Student: What is the target?

Tutor: MraZ, a bacterial transcriptional regulator, here from Chromatiaceae. The site is mostly helical, with contributions from loops and strands, and mixes hydrophobic and charged side chains.

Student: The target's sequence is: MFRGTQLLNVDAKGRLAIPASQRSLLAEYCDSKLIVTADLQRCLIVYPEPHFAEVERKLNAMPTFAEATRVLQRILIGYATAVQPDAQGRILLSPSQRDFAGIGKQVALVGVGNRYELWDQGAWQEKLREAETFDLESLANDPATADFSL

The starting design, a 71-residue minibinder, is: SNMTPAEKRVRESRIKSEMNTLADRLVELNDEDEADGGRDGEAAARRAAEKERLGEEVVTLAAELLAVVAS

How are changes to it judged?

Tutor: Each mutant is compared with the baseline, the best design so far. All structures and outcomes are computed, not measured.

Student: True or false: Asp24 to Glu with Leu66 to Met would outperform the baseline.

Tutor: False, it is predicted to do far worse. The binder's Asp24 forms a salt bridge with the target's Lys58, while Leu66 rests against target Leu40, Ala68 and Val71. Both replacements keep the chemistry but reach farther, which may spoil the fit. The mutant has no reliable pose, so neither can be singled out.

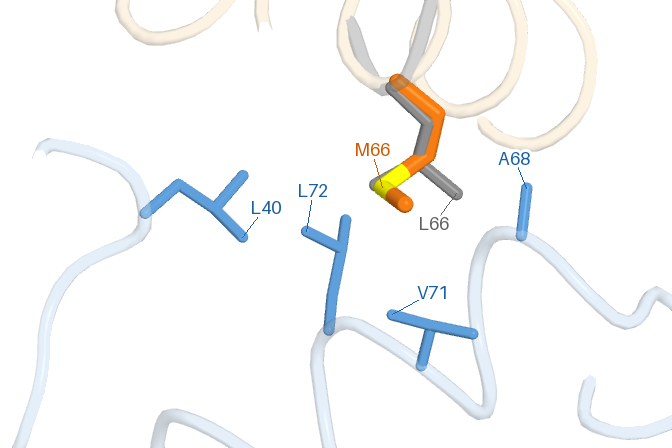
Leu66 to Met, overlaid on the baseline pose near target Leu40, Ala68, Val71 and Leu72, with the old side chain gray, the new one orange and target residues blue. Only one of the repeated predictions is pictured each time, with dashes for its possible hydrogen bonds; the text goes by what most predictions agree on, which may be fewer bonds.

Student: Is Asp24 to Asn with Leu65 to Pro worse at binding?

Tutor: Yes, far worse in the prediction, with no dependable placement. Asn lacks the charge that pairs with target Lys58. Leu65, in the binder's second helix, touches target Leu40, and proline could both remove that contact and distort the helix.

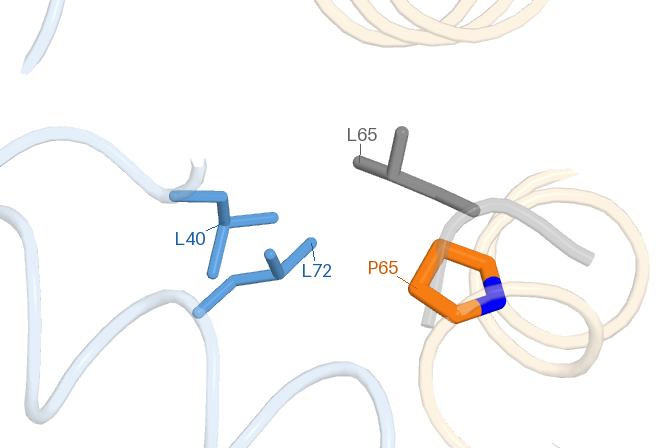
Leu65 to Pro, overlaid on the baseline pose near target Leu40 and Leu72.

Student: Is Met19 to Ser tolerated without loss of affinity?

Tutor: No, predicted affinity falls steeply. Met19, in the binder's first helix, lies against the target's Met62. Small, polar serine probably cannot supply that hydrophobic packing, though the mutant's position is too uncertain to confirm it.

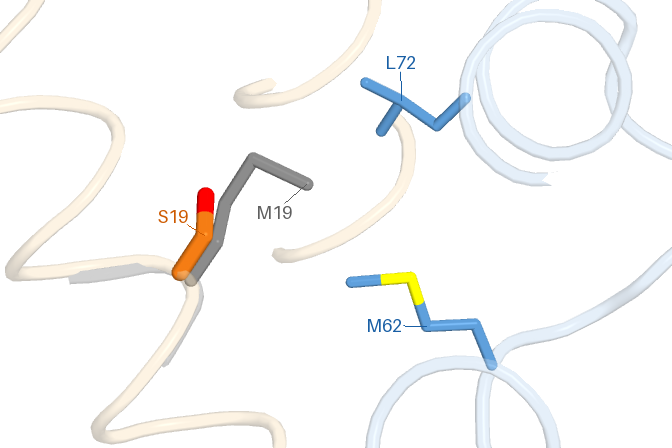
Met19 to Ser, with target Met62 and Leu72.

Student: Does Ala63 to Leu cost us anything?

Tutor: Yes, modelled binding weakens. The binder's Ala63 only grazes target Ala68. Leucine makes fuller contact, but binder Val59 loses touch with target Phe65. Perhaps the added bulk nudges the second helix away from a better fit.

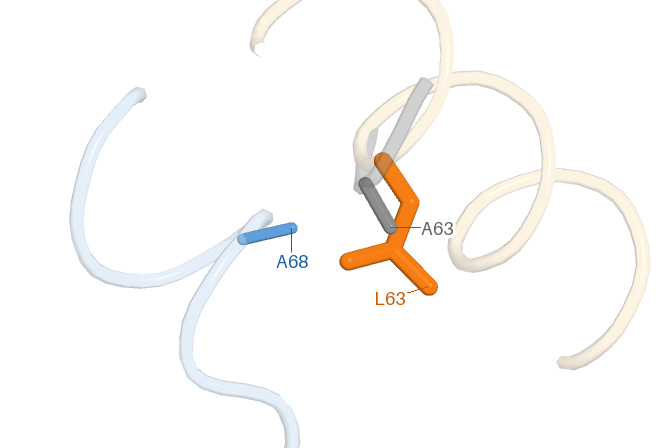
Ala63 to Leu, with target Ala68.

Student: What's the verdict on Arg14 to Ile with Val58 to Lys?

Tutor: Unfavorable: much weaker predicted binding, and no trustworthy pose. The binder's Arg14 has no consistent target contact, whereas its Val58 sits against target Met62. A charge on that hydrophobic patch is the likelier problem, though the two mutations aren't separated.

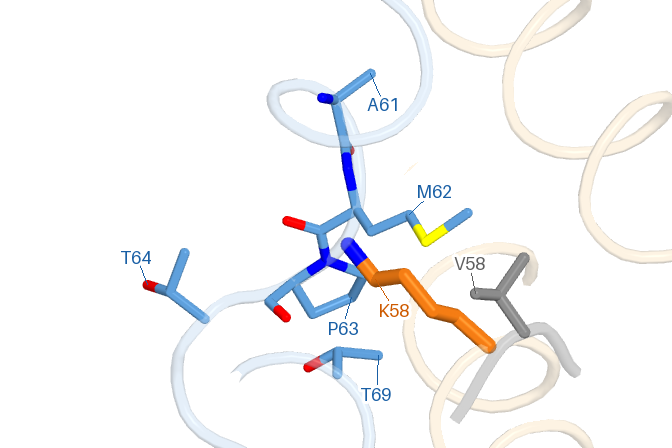
Val58 to Lys, overlaid on the baseline pose near target Ala61, Met62, Pro63 and Thr69.

Student: Should Leu26 to Ala with Ala63 to Glu be considered a downgrade?

Tutor: Yes, a large predicted downgrade, leaving the binding mode unresolved. Shortening the binder's Leu26 would remove its packing with target Ala61, while Glu63 would bring bulk and charge beside target Ala68. Either could contribute.

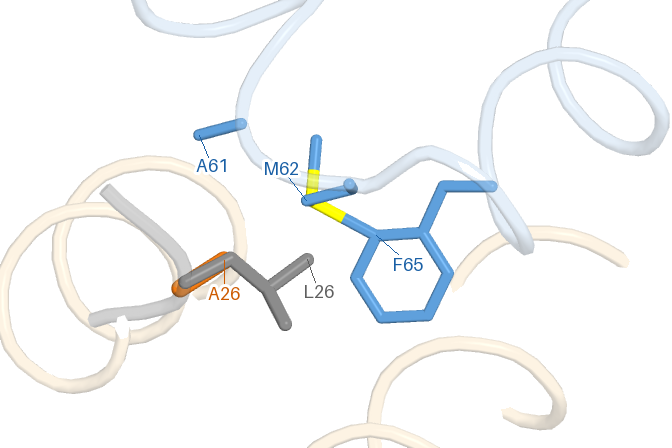
Leu26 to Ala, with target Ala61, Met62 and Phe65.

Student: True or false: Ala6 to Leu would outperform the baseline.

Tutor: True, according to the prediction. Both side chains meet the target's Phe134 from the first helix, but leucine offers the aromatic ring more hydrophobic surface. That plausibly outweighs binder Val10 losing its own contact with the ring. Leu6 joins the baseline.

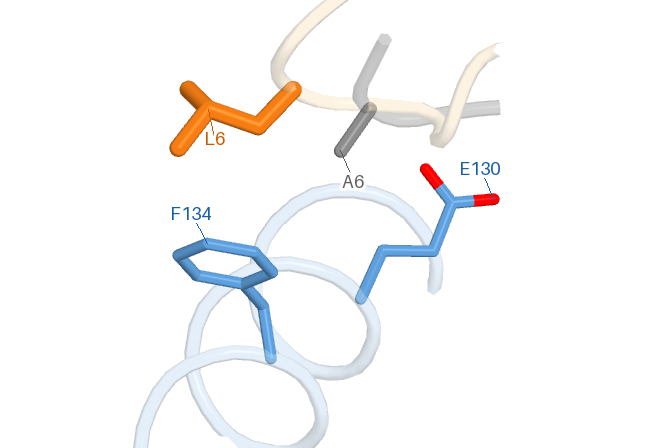
Ala6 to Leu, with target Glu130 and Phe134.

Student: Is Ala23 to Leu with Val69 to Phe worse at binding?

Tutor: No, it's predicted to be better, and both are kept. Ala23 touches target Lys58, and leucine also reaches target Met62. At the end of the second helix, Phe69 keeps valine's contact with target Leu40 and adds Gln41. Binder Ala62 gains target Thr69, while binder Met19 and Leu26 lose target Met62 and Ala61, respectively. The larger side chains may fill spare room, but the credit can't be divided.

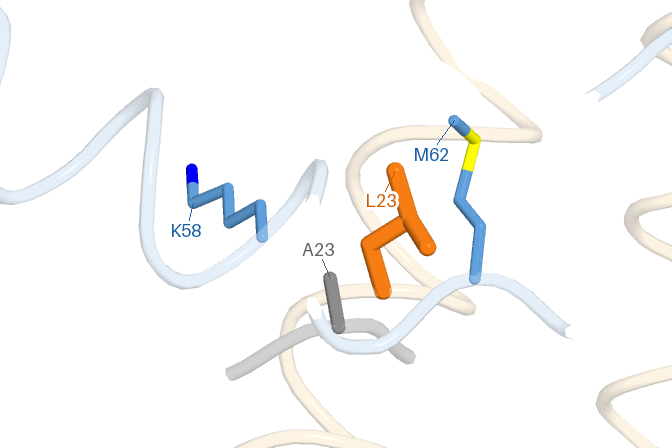
Ala23 to Leu, with target Lys58 and Met62.

Student: Is Glu7 to Gln with Arg39 to Lys tolerated?

Tutor: Yes, with predicted affinity about unchanged. Binder position 7 is in the first helix and 39 in the connecting loop. Neither holds a lasting target contact before or after, which fits the result. The baseline stays as it is.

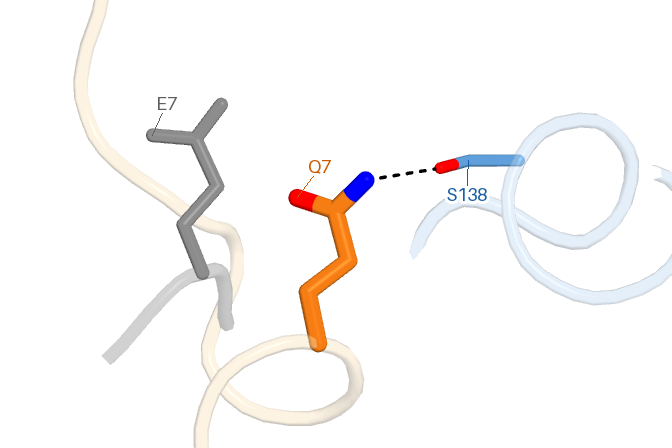
Glu7 to Gln, with target Ser138.

Student: Does Val10 to Ile with Arg14 to Pro cost us anything?

Tutor: Yes, binding is expected to drop. Val10 only brushes target Leu139 and Asp142, whereas isoleucine packs against Phe134, Leu139 and Thr145. Binder Arg9 also gains a salt bridge to target Glu117, and position 14 skims target Ala144 either way. These contacts don't explain the loss; proline may strain the first helix.

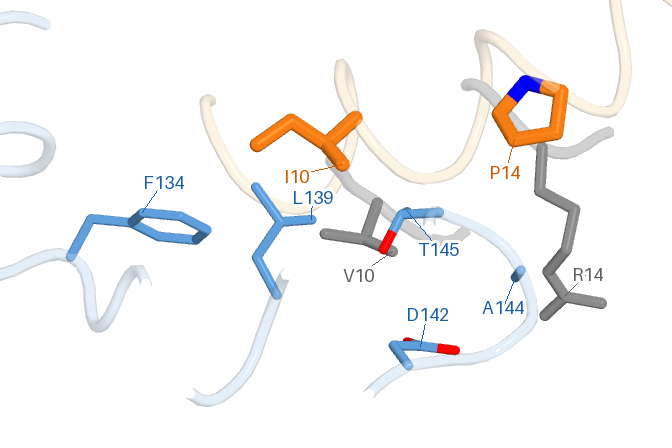
Val10 to Ile and Arg14 to Pro, with target Phe134, Leu139, Asp142, Ala144 and Thr145.

Student: What's the verdict on Arg9 to Val with Leu23 to Lys?

Tutor: Strongly unfavorable in the prediction, with no credible pose. In this baseline, Arg9 makes only glancing contact with target Glu130, while Leu23 nestles against target Lys58 and Met62. Lysine there would put one positive charge beside another and disturb hydrophobic packing, although losing Arg9 may matter too.

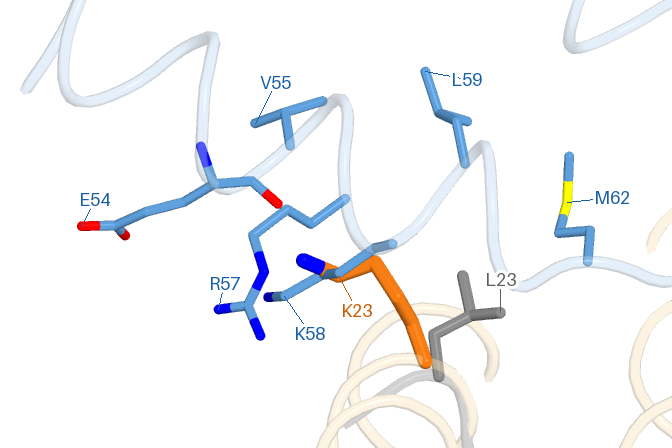
Leu23 to Lys, overlaid on the baseline pose near target Glu54, Arg57, Lys58 and Met62.

Student: Is Arg14 to Thr with Leu65 to Asn a downgrade?

Tutor: Yes, a large one, as computed. Thr14 gives up arginine's faint contact with target Ala144. Asn65 still touches target Leu40, but a polar amide is a poor substitute for leucine against a hydrocarbon side chain. That is a plausible cause, though not an isolated one.

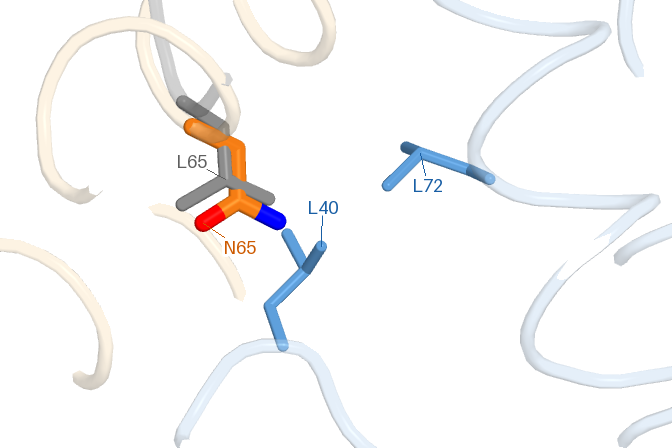
Leu65 to Asn, with target Leu40 and Leu72.

Student: True or false: Leu23 to Phe with Val59 to Gly would outperform the baseline.

Tutor: False, it is predicted to fall far short, and its placement is unreliable. The binder's Val59 covers target Pro63, Phe65 and Ala66. Glycine removes that side chain and tends to loosen helices. Phe23 may also be too bulky for leucine's place against target Lys58 and Met62.

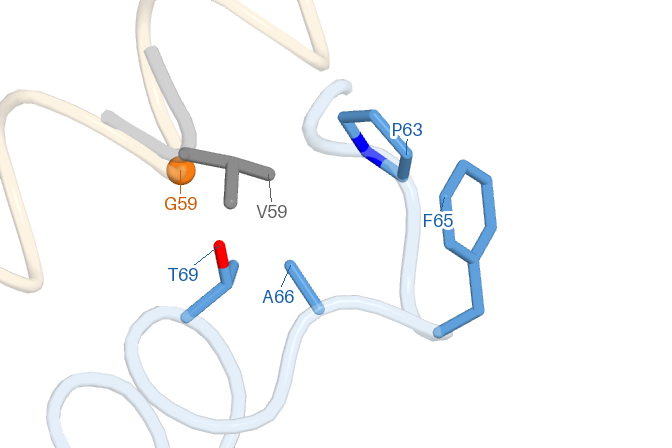
Val59 to Gly, with target Pro63, Phe65, Ala66 and Thr69.

Student: Is Arg14 to Glu with Leu23 to Phe worse at binding?

Tutor: Yes, predicted to be far worse, again without a convincing pose. Val59 is intact this time, which strengthens the suspicion that Phe23 crowds target Lys58 and Met62. Still, although binder Arg14 hardly reaches target Ala144, every mutant replacing it has fared poorly, so the charge reversal can't be dismissed.

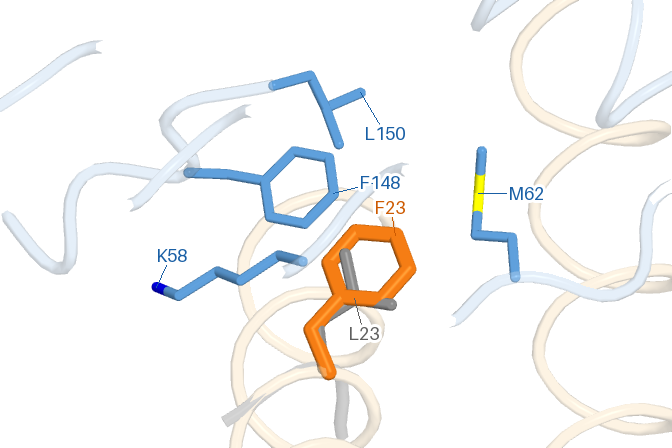
Leu23 to Phe, with target Lys58, Met62, Phe148 and Leu150.

Student: Is Leu6 to Met with Ala62 to Pro tolerated?

Tutor: No, much of the predicted affinity is lost. Met6 still meets target Phe134, and Pro62 keeps alanine's contacts with target Ala68 and Thr69. However, binder Val58 loses target Met62 and Val59 loses target Ala66, even as binder Met19 regains Met62. That suggests proline distorts the preceding turn of the second helix, though Met6 may share the blame.

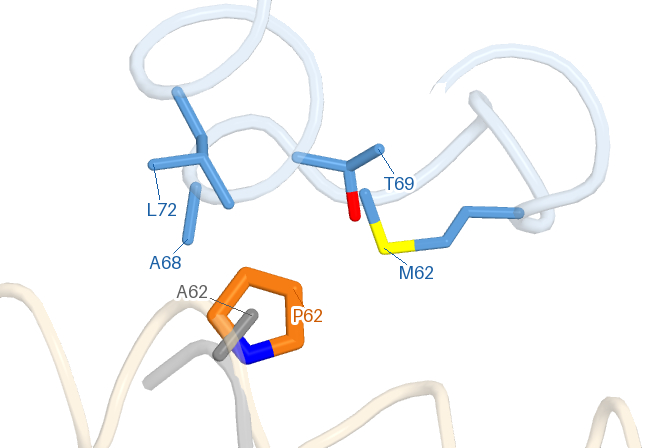
Ala62 to Pro, with target Met62, Ala68, Thr69 and Leu72.

Student: Does Val10 to Phe with Ala63 to Leu cost us anything?

Tutor: Yes, predicted binding declines. Phe10 turns valine's marginal contacts into packing with target Phe134 and Leu139, and Leu63 again presses on target Ala68. The added contacts don't account for the decline, but Leu63 was unfavorable alone, so Phe10 need not be the cause.

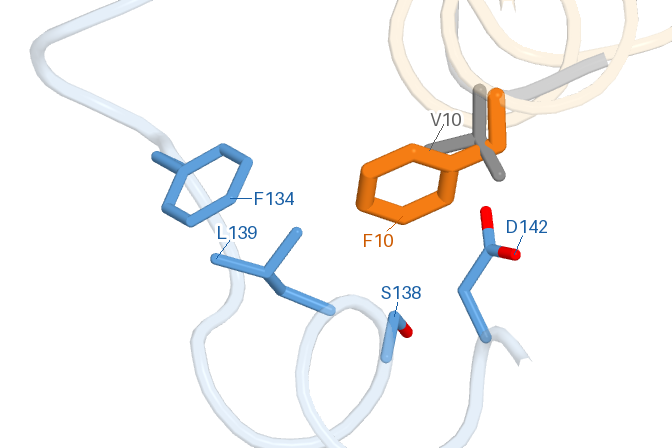
Val10 to Phe, with target Phe134, Ser138, Leu139 and Asp142.

Student: What's the verdict on Glu12 to Met with Asp24 to Thr?

Tutor: Favorable: stronger predicted binding, and both are kept. The binder's Glu12 sits near the like-charged target Asp39; methionine removes that charge and packs against target Leu40. Thr24 gives up the salt bridge to target Lys58 and only grazes it. Meanwhile, binder Arg9 pairs with target Glu130, Leu66 trades target Leu40 for Leu72, and Phe69 trades target Gln41 for Arg42. Relieved repulsion and new packing could explain the gain, but neither mutation appears alone.

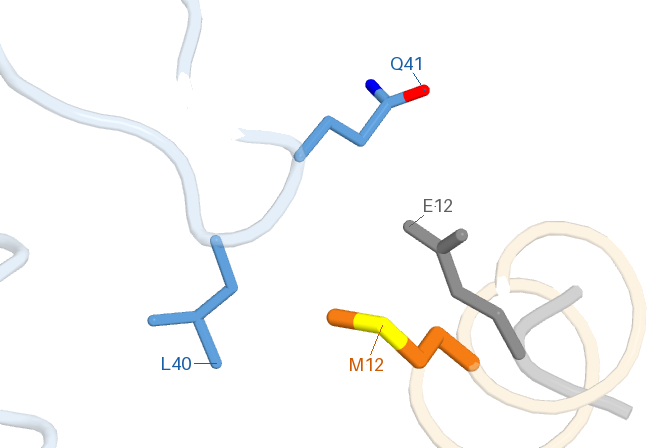
Glu12 to Met, with target Leu40 and Gln41.

Student: Which design is best overall?

Tutor: That one, carrying Leu6, Met12, Leu23, Thr24 and Phe69. It is predicted to bind far better than the start, with a confidently modelled interface.

Its sequence is: SNMTPLEKRVRMSRIKSEMNTLLTRLVELNDEDEADGGRDGEAAARRAAEKERLGEEVVTLAAELLAVFAS

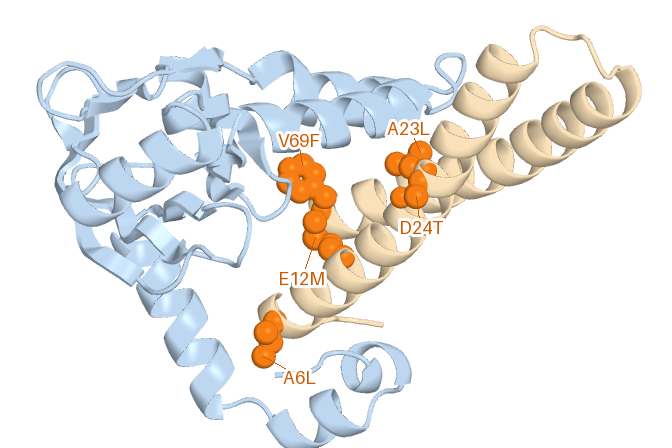
The final complex, with the target pale blue, the binder pale orange and the side chains that differ from the start as orange spheres.

Student: So what does this target want from a binder?

Tutor: The predictions favor two intact helices with well-fitted hydrophobic side chains. On the first, Leu6 covers target Phe134, Met12 meets Leu40, and Leu23 lies against Lys58 and Met62. Binder Met19 is also worth keeping, although its direct contact comes and goes.

On the second, they favor valines at 58 and 59 against target Met62, Pro63 and Ala66, and small alanines at 62 and 63 near target Ala68. Binder Leu65, Leu66 and Phe69 cover the patch formed by target Leu40, Val71, Leu72 and Phe100.

Polar contacts complete the modelled interface: binder Arg9 with target Glu130, Lys16 with Asp39, Asp31 with Arg57, and Asn20 hydrogen-bonding to Lys58. The salt bridge from binder position 24 appears dispensable.

The predictions argue against proline or glycine within the helices, polar or charged residues at binder positions 19, 23, 58 and 65, an acid near target Asp39, and extra bulk at 63 or an aromatic ring at 23. Most of these warnings come from paired mutations, so the firmest are against serine at 19 and leucine at 63.